# Designing an antibody Fv against a DUF2442 domain-containing protein

The target is a DUF2442 domain-containing protein from the Bacteroidota/Chlorobiota group.

Target sequence: MVSITNYYLKGDKKIHFYFSDGTDKTIDFDSFIGDDDLSQPLSDHAYFQKVALYENGRGIYWPNDYDFCPDFLHQYEADEKIMVKDHN

Starting Fv, with heavy (H:) and light (L:) chains each numbered sequentially: VH: EVQLLESGGGLVQPGGSLRLSCAASGFTFSKYTMSWVRQAPGKGLEWVSAIMGYVDLTYYADSVKGRFTISRDNSKNTLYLQMNSLRAEDTAVYYCVKLLKKGGYPGNNYFDSWGRGTTVTVSS VL: QSVLTQPPSVSEAPGQRVTIACSGSSSNVRIRGVSWYQQLPGKAPTLLIYYADRRASGVSDRFSGSKSGTSASLAISGLQSEDEADYYCAAYDDSSDSNVFGGGTKVTVL

Folding the sequences together gives this model.
Amino acid sequence: MVSITNYYLKGDKKIHFYFSDGTDKTIDFDSFIGDDDLSQPLSDHAYFQKVALYENGRGIYWPNDYDFCPDFLHQYEADEKIMVKDHN
Amino acid sequence: EVQLLESGGGLVQPGGSLRLSCAASGFTFSKYTMSWVRQAPGKGLEWVSAIMGYVDLTYYADSVKGRFTISRDNSKNTLYLQMNSLRAEDTAVYYCVKLLKKGGYPGNNYFDSWGRGTTVTVSS
Amino acid sequence: QSVLTQPPSVSEAPGQRVTIACSGSSSNVRIRGVSWYQQLPGKAPTLLIYYADRRASGVSDRFSGSKSGTSASLAISGLQSEDEADYYCAAYDDSSDSNVFGGGTKVTVL
């Protein structure tokens, strides 16, 4: 179990995270945006910037209750984007 | 339309094992958290386990931790629950549930679509 | 036990309004993400309300949700015989890192 010790918006739909185990990574949230009521608002840049951190670094959330836990963010790999780059 | 069809329920002795399956269709299975929720006869709902979309993170209620294993096969759009060391108190209808949010959190999510359930009876 | 407390039953005449309370505690349960489920007799549950006050797709506007402090409420206006069911609230319990359901409320239409 990890927590988020810090984060910053890296432009567009990217957030850089620092975790309690000393690791860090950038995640592109474009991968989670679809047509559904919870994720679609993230397509708006101004709305995306409203991301906030839960108490004690227990996750991030947006005003409409779309949220991500630290363990998910820590384990997430952008395989689809990596695969596209690898095959070019 | 979302369809969830549970199978694999039945009668089993205490200490026995059973494997439940849930065939899913109508949504991008790999992106959604899936869960098992159970209901003992005449009782309320009890969350059992969840497995996240996108990653191999699994979560269990304390009452089943160490005995039950949730898993998924995204190539077959199938959710599983392996139940070992079964006890009388595990007797229930087991529902396969698709959660509303893609990825994200195992909790603070919503039980969007439910299967019809499969019955597990643990009896001597 | 139920971390979320609901009355075991409520009753009212057709056309009237009923409310169902779902009470958590400030130290254990986040009501922000409360959801409500209807279970018709012999059927699987269905999602009615999520995020405390948003109706799921296809749910009548006779159903509404609200929250205040560590409590949430489901209201059914214009009560009809097809509303006879068990109703459950659900939320996330931070202390156990688990989903929890209330004990359920049986609604009877008189």

All structures and binding changes here are computed predictions, not laboratory measurements.

## Mutant 1: H:Tyr54Phe and H:Tyr105Ser

With H:Tyr54Phe and H:Tyr105Ser together, predicted binding goes up. In CDR-H2, H:Phe54 still lies against Phe32, Phe72 and Tyr76 of the target (whose residues carry no prefix), but gives up tyrosine's hydrogen bond to the Ser31 backbone.

In CDR-H3, H:Tyr105 touches the target's Tyr54, Asp67, Phe68 and Cys69 and hydrogen-bonds to the Arg58 backbone. The smaller serine keeps Phe68 and Cys69 and hydrogen-bonds to Asp67. This comparison cannot divide the credit between the swaps. Both enter the template, the best design so far, on which each new mutant is built.

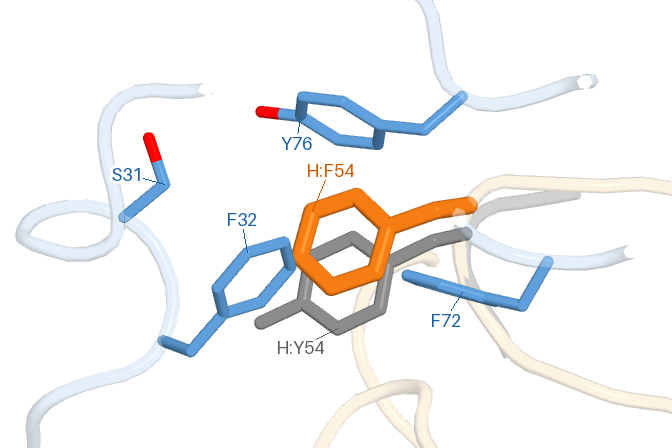
H:Tyr54Phe, with the old side chain in gray, the new one in orange, and target residues Ser31, Phe32, Phe72 and Tyr76 in blue. Each close-up shows one of several predicted models, with close polar atoms joined by dashes; some don't hold up in repeat predictions, and the text doesn't count them.

## Mutant 2: L:Gly33Gln

Under the L:Gly33Gln swap, interaction with the target is predicted to be favoured. Glycine at this CDR-L1 position only grazes Asp65, whereas glutamine is long enough to offer it a hydrogen bond. H:Asn108 and H:Tyr110 lose their own bonds to Asp65, and L:Tyr51 loses one to the Pro63 backbone. Meanwhile, H:Tyr110 and L:Tyr51 settle against Leu38, and L:Tyr50 against Asp37. The gain may reflect both the new bond and this repacking. L:Gln33 joins the template.

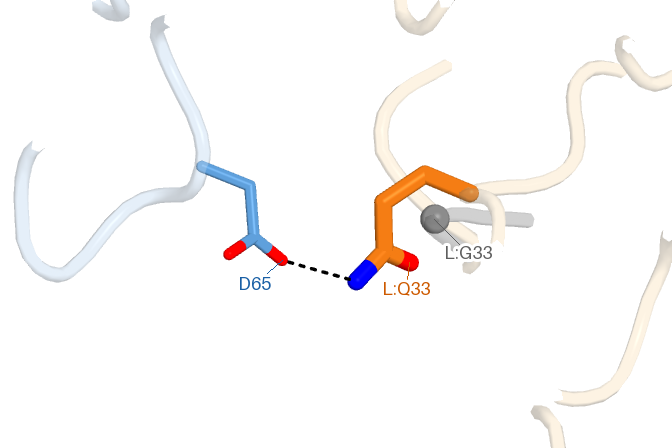
L:Gly33Gln beside target Asp65.

## Mutant 3: H:Phe54Tyr

With H:Phe54Tyr present, the binder's hold is expected to loosen. This reversal restores the hydrogen bond to the Ser31 backbone and keeps the same aromatic partners, but H:Asn108 loses its bond to Asp67 and L:Tyr50 leaves Leu38. Tested alone, then, phenylalanine is preferred, perhaps because a hydroxyl among these rings costs more in lost hydration than its bond repays. The template keeps H:Phe54.

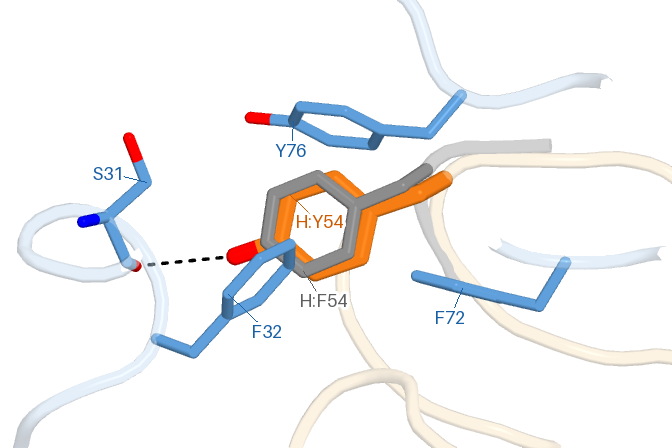
H:Phe54Tyr among target Ser31, Phe32, Phe72 and Tyr76.

## Mutant 4: H:Phe54Tyr and L:Tyr50Phe

The mutant combining H:Phe54Tyr and L:Tyr50Phe is predicted to bind worse. H:Tyr54 again reaches the Ser31 backbone. In the light-chain framework, L:Phe50 stays against Leu38 but loses tyrosine's hydrogen bond and packing with Asp37. Since H:Phe54Tyr is unfavourable by itself, we cannot blame the light-chain swap; it simply fails to rescue the pair. Neither is kept.

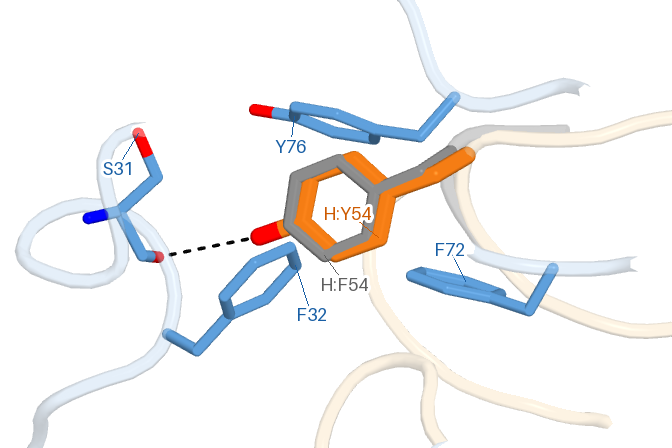
The H:Phe54Tyr swap of this pair, with target Ser31, Phe32, Phe72 and Tyr76.

## Mutant 5: H:Gly104Tyr

With H:Gly104Tyr, predicted binding drops sharply. This CDR-H3 glycine makes a main-chain hydrogen bond with the Cys69 backbone. Tyrosine preserves it and adds contacts with Phe32, Tyr66, Phe68 and Phe72, but the antibody shifts on the target. Although the light chain gains salt bridges to Glu55 and Arg58, H:Phe54 loses Phe32, H:Val55 loses Tyr76 and H:Lys101 loses Tyr66. The ring seems to fit only by displacing existing packing, and the template keeps glycine.

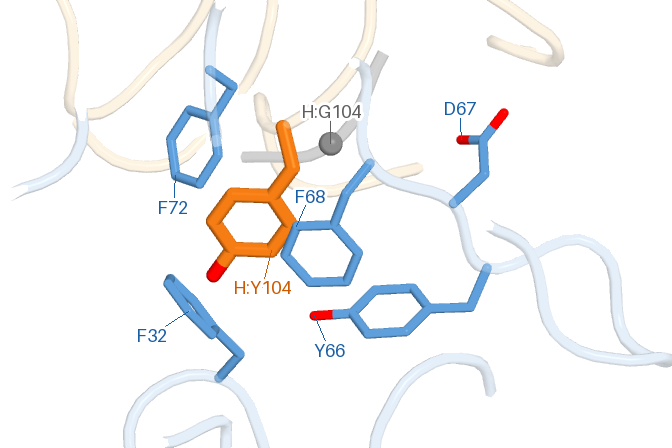
H:Gly104Tyr with target Phe32, Tyr66, Asp67, Phe68 and Phe72.

## Mutant 6: H:Gly53Glu

Under H:Gly53Glu, the modelled interaction is strongly disfavoured. Both residues make only glancing contact with Phe72 from CDR-H2, and elsewhere the salt bridge from H:Lys101 to Asp67 disappears. These contacts do not explain so large a loss. The loop may need glycine's flexibility, or a negative charge may suit this acidic target poorly. The swap is dropped.

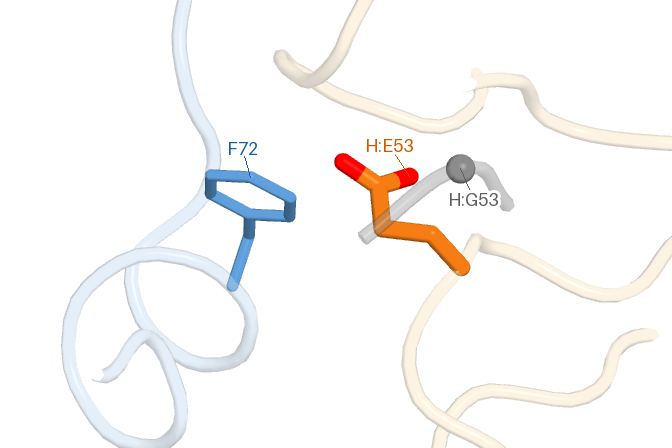
H:Gly53Glu near target Phe72.

## Mutant 7: H:Ser105Arg

Once H:Ser105Arg is present, the predicted hold loosens greatly. Serine hydrogen-bonds to Asp67 and nestles against Asp67, Phe68 and Cys69. Arginine forms a salt bridge with Asp67 and reaches the Arg58 backbone, but loses Phe68. Complementary charge apparently cannot replace the close fit of a small side chain, so serine stays.

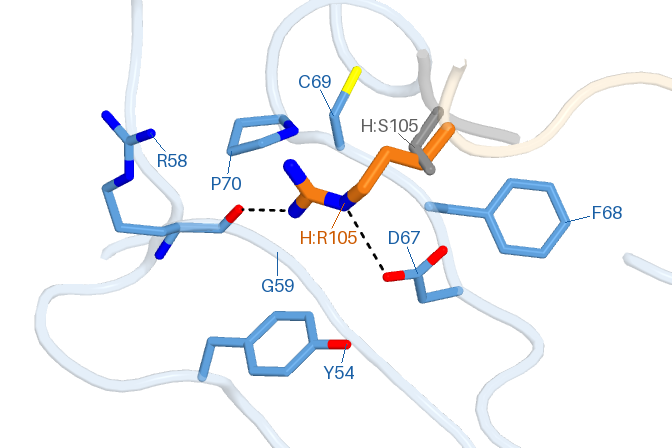
H:Ser105Arg with target Tyr54, Arg58, Asp67, Phe68 and Cys69.

## Mutant 8: H:Met52Tyr

The H:Met52Tyr mutant is predicted to bind much worse. Either side chain rests on Phe72 from CDR-H2, and the only evident loss is the packing of L:Tyr50 against Asp37. That leaves the size of the effect unexplained, though flexible methionine may adapt to Phe72 better than a rigid ring can. The template retains methionine.

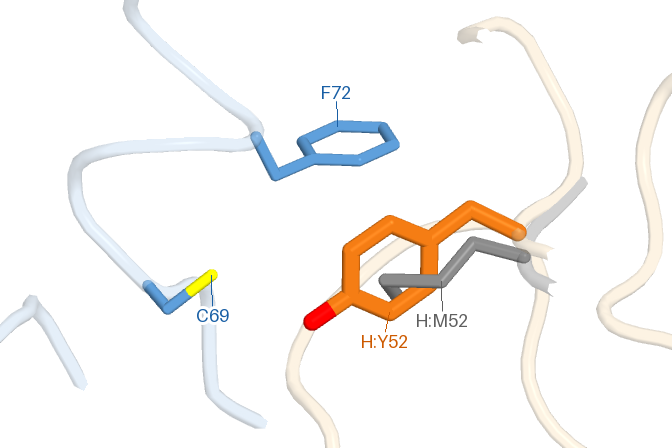
H:Met52Tyr beside target Cys69 and Phe72.

## Mutant 9: H:Gly104Leu

With H:Gly104Leu, computed binding goes down steeply. Leucine keeps the backbone bond to Cys69 and touches Tyr66, Phe68 and Phe72. However, H:Leu57 loses Phe72, and both H:Ser105 and H:Asn108 lose their hydrogen bonds to Asp67. An aromatic and an aliphatic side chain have now each added contacts here at the expense of others, suggesting that there is little spare room. Glycine remains.

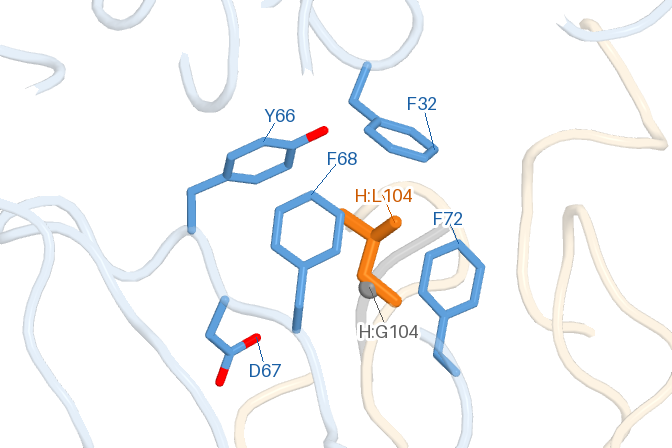
H:Gly104Leu with target Phe32, Tyr66, Asp67, Phe68 and Phe72.

## Mutant 10: H:Leu57Asp

Under H:Leu57Asp, interaction is predicted to be heavily disfavoured. This CDR-H2 leucine covers the helical residues Asp71, Phe72 and Gln75. Aspartate trades that packing for a hydrogen bond to Gln75. Elsewhere, H:Asn108 loses its bond to Asp67, and L:Tyr50 and L:Tyr51 lose Leu38. The likely costs are lost hydrophobic cover and a negative charge near Asp71. The template is unchanged.

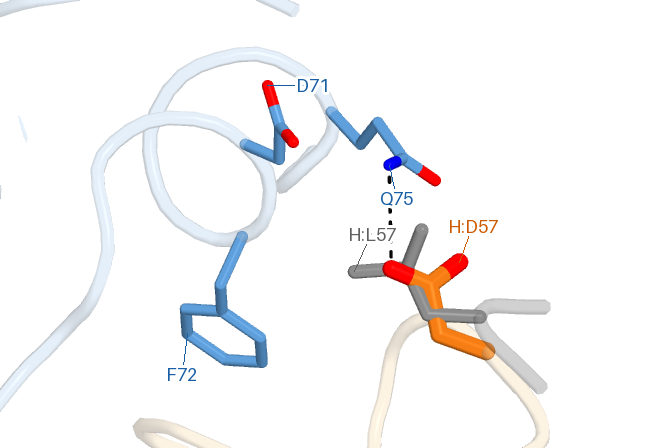
H:Leu57Asp facing target Asp71, Phe72 and Gln75.

## Mutant 11: H:Ser105Thr

With H:Ser105Thr in place, the binder's hold is expected to loosen markedly. Threonine still touches Asp67 but loses the hydrogen bond to it, along with the contacts to Phe68 and Cys69. Its extra methyl group probably keeps the hydroxyl from sitting where serine's does. Even a conservative swap can disrupt a close fit, and this one is not kept.

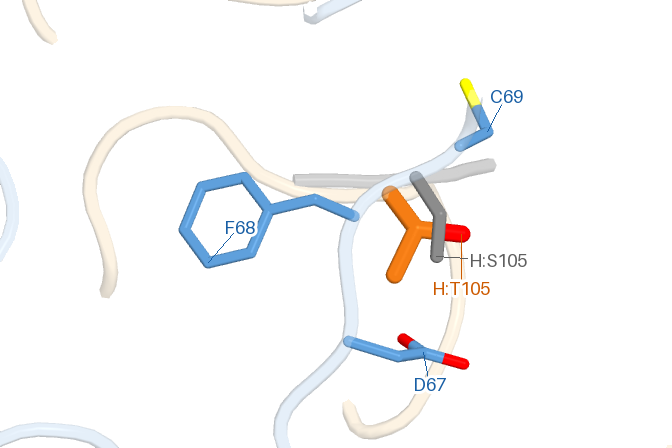
H:Ser105Thr beside target Asp67, Phe68 and Cys69.

## Mutant 12: H:Asp56His

The H:Asp56His mutant is predicted to bind about as well as the template. Both side chains merely brush Gln75, which probably explains why changing charge and shape matters so little. A position can lie between contact residues, here H:Val55 and H:Leu57 in CDR-H2, and hardly engage the target itself. Aspartate stays.

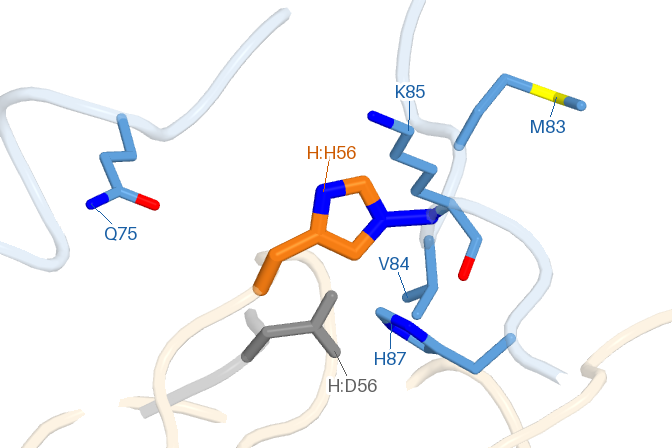
H:Asp56His with target Gln75, Met83, Val84, Lys85 and His87.

## Mutant 13: H:Lys31Thr and H:Ser105Tyr

With H:Lys31Thr and H:Ser105Tyr, predicted binding goes down. Neither residue at H:31, in CDR-H1, contacts the target consistently. H:Tyr105 regains the target's Tyr54 and the Arg58 backbone, and exchanges serine's side-chain bond to Asp67 for one between backbones. H:Leu100 gains Asp36, while L:Tyr50 and L:Arg54 lose contacts with Asp37. Tyrosine is the likelier cause, given the other swaps at H:105, but the pair does not isolate it. Neither swap is carried forward.

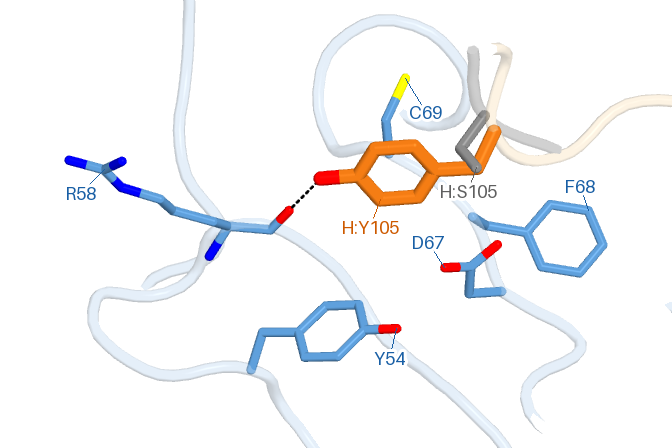
H:Ser105Tyr with target Tyr54, Arg58, Asp67, Phe68 and Cys69.

## Mutant 14: H:Asn108Ser

Under H:Asn108Ser, the computed interaction is disfavoured. Asparagine and serine both hydrogen-bond to Asp67 from CDR-H3, so the contacts do not account for the difference. The longer amide may make the bond with better geometry. The template keeps asparagine.

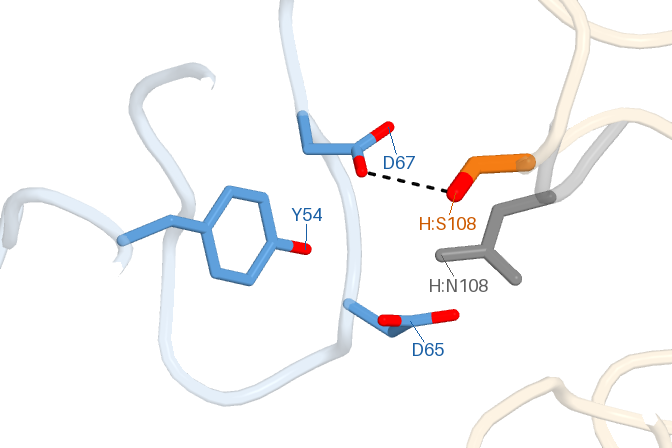
H:Asn108Ser near target Tyr54, Asp65 and Asp67.

## Mutant 15: H:Gly103Trp

When H:Gly103Trp is present, the modelled hold loosens severely. This CDR-H3 glycine scarcely reaches Phe72, whereas tryptophan presses against Phe32, Tyr66, Phe68 and Phe72, and the antibody repositions. Polar contacts form with Asp65 and Arg58, but H:Phe54, H:Val55 and H:Leu57 lose Phe32, Tyr76 and Phe72, respectively. As at H:104, bulk appears to pry CDR-H2 from its aromatic partners. The swap is discarded.

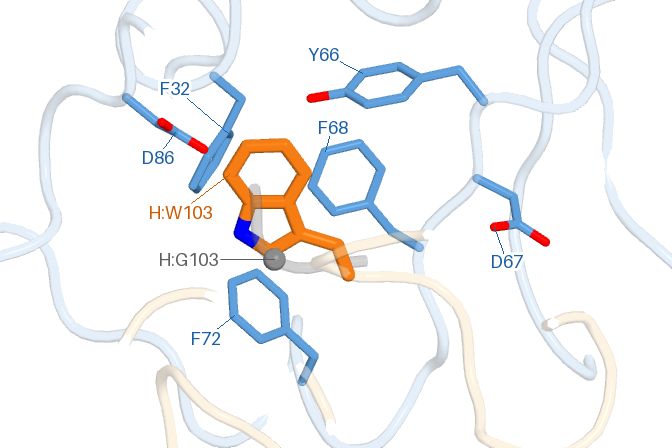
H:Gly103Trp among target Phe32, Tyr66, Phe68 and Phe72.

## Mutant 16: H:Lys101Ala

The H:Lys101Ala mutant is predicted to bind better. Alanine gives up this CDR-H3 lysine's salt bridge to Asp67 but still touches Leu38 and Tyr66. H:Leu100 gains packing against Asp36 and H:Asn108 against Asp67, while L:Tyr50 loses Leu38. Perhaps the salt bridge does not repay the cost of dehydrating and immobilising a lysine, especially when Asp67 has other partners. H:Ala101 joins the template.

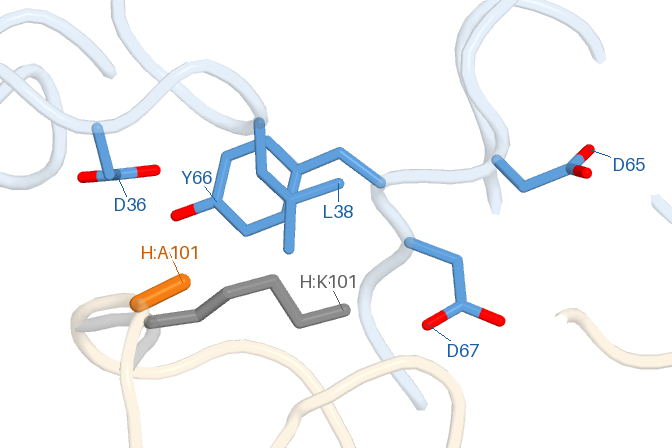
H:Lys101Ala with target Asp36, Leu38, Asp65, Tyr66 and Asp67.

## Mutant 17: L:Asn99Trp

With L:Asn99Trp, predicted binding stays roughly where it is. Neither residue at this CDR-L3 position makes lasting contact with the target, so the added bulk presumably lies outside the interface. H:Gly104 loses its backbone bond to Cys69 and H:Ser105 its packing against Asp67 and Phe68, with no clear effect on the outcome. The template keeps asparagine.

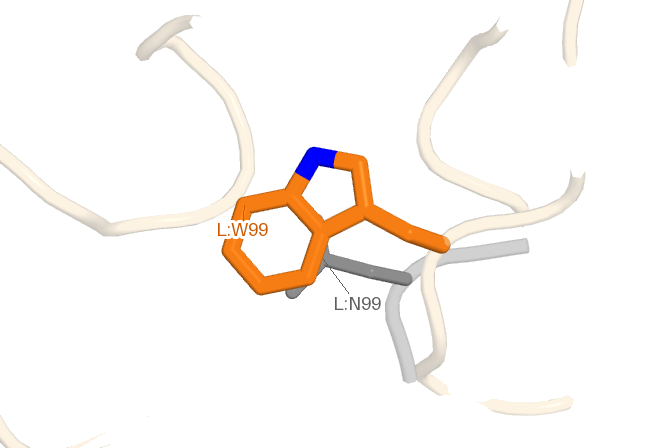
L:Asn99Trp, with no target residue close enough to be drawn.

## The resulting design

The best design overall is mutant 16, carrying H:Tyr54Phe, H:Lys101Ala, H:Tyr105Ser and L:Gly33Gln. It is predicted to bind far better than the starting Fv, and its interface is modelled with confidence.

Final sequence: VH: EVQLLESGGGLVQPGGSLRLSCAASGFTFSKYTMSWVRQAPGKGLEWVSAIMGFVDLTYYADSVKGRFTISRDNSKNTLYLQMNSLRAEDTAVYYCVKLLAKGGSPGNNYFDSWGRGTTVTVSS VL: QSVLTQPPSVSEAPGQRVTIACSGSSSNVRIRQVSWYQQLPGKAPTLLIYYADRRASGVSDRFSGSKSGTSASLAISGLQSEDEADYYCAAYDDSSDSNVFGGGTKVTVL

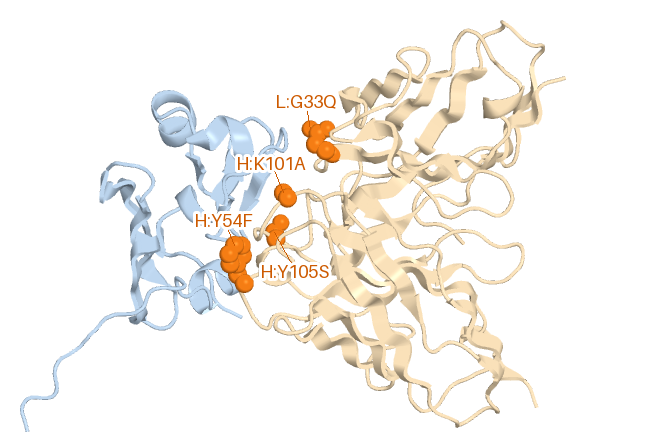
The whole final complex, with the target in pale blue, the binder in pale orange and the side chains that differ from the start as orange spheres.

## What this target wants from a binder

Over the target's aromatic patch of Phe32, Phe72 and Tyr76, the predictions favour a nonpolar CDR-H2 face made of H:Met52, H:Phe54, H:Val55 and H:Leu57. Methionine at H:52 and phenylalanine at H:54 are each preferred to tyrosine.

Along the strand from Asp65 to Phe68, they favour neutral hydrogen-bonding side chains of suitable length: glutamine at L:33 for Asp65, and serine at H:105 and asparagine at H:108 for Asp67. Beside Leu38 and Tyr66, a small nonpolar alanine at H:101 is preferred to lysine. H:56 and L:99 tolerate the swaps tried, without benefit.

The predictions argue against bulk in place of H:Gly103 or H:Gly104, longer or branched side chains at H:105, and acidic residues at H:53 or H:57. They favour preserving the close fit of CDR-H2 and CDR-H3 over adding a salt bridge or a large side chain that disturbs it.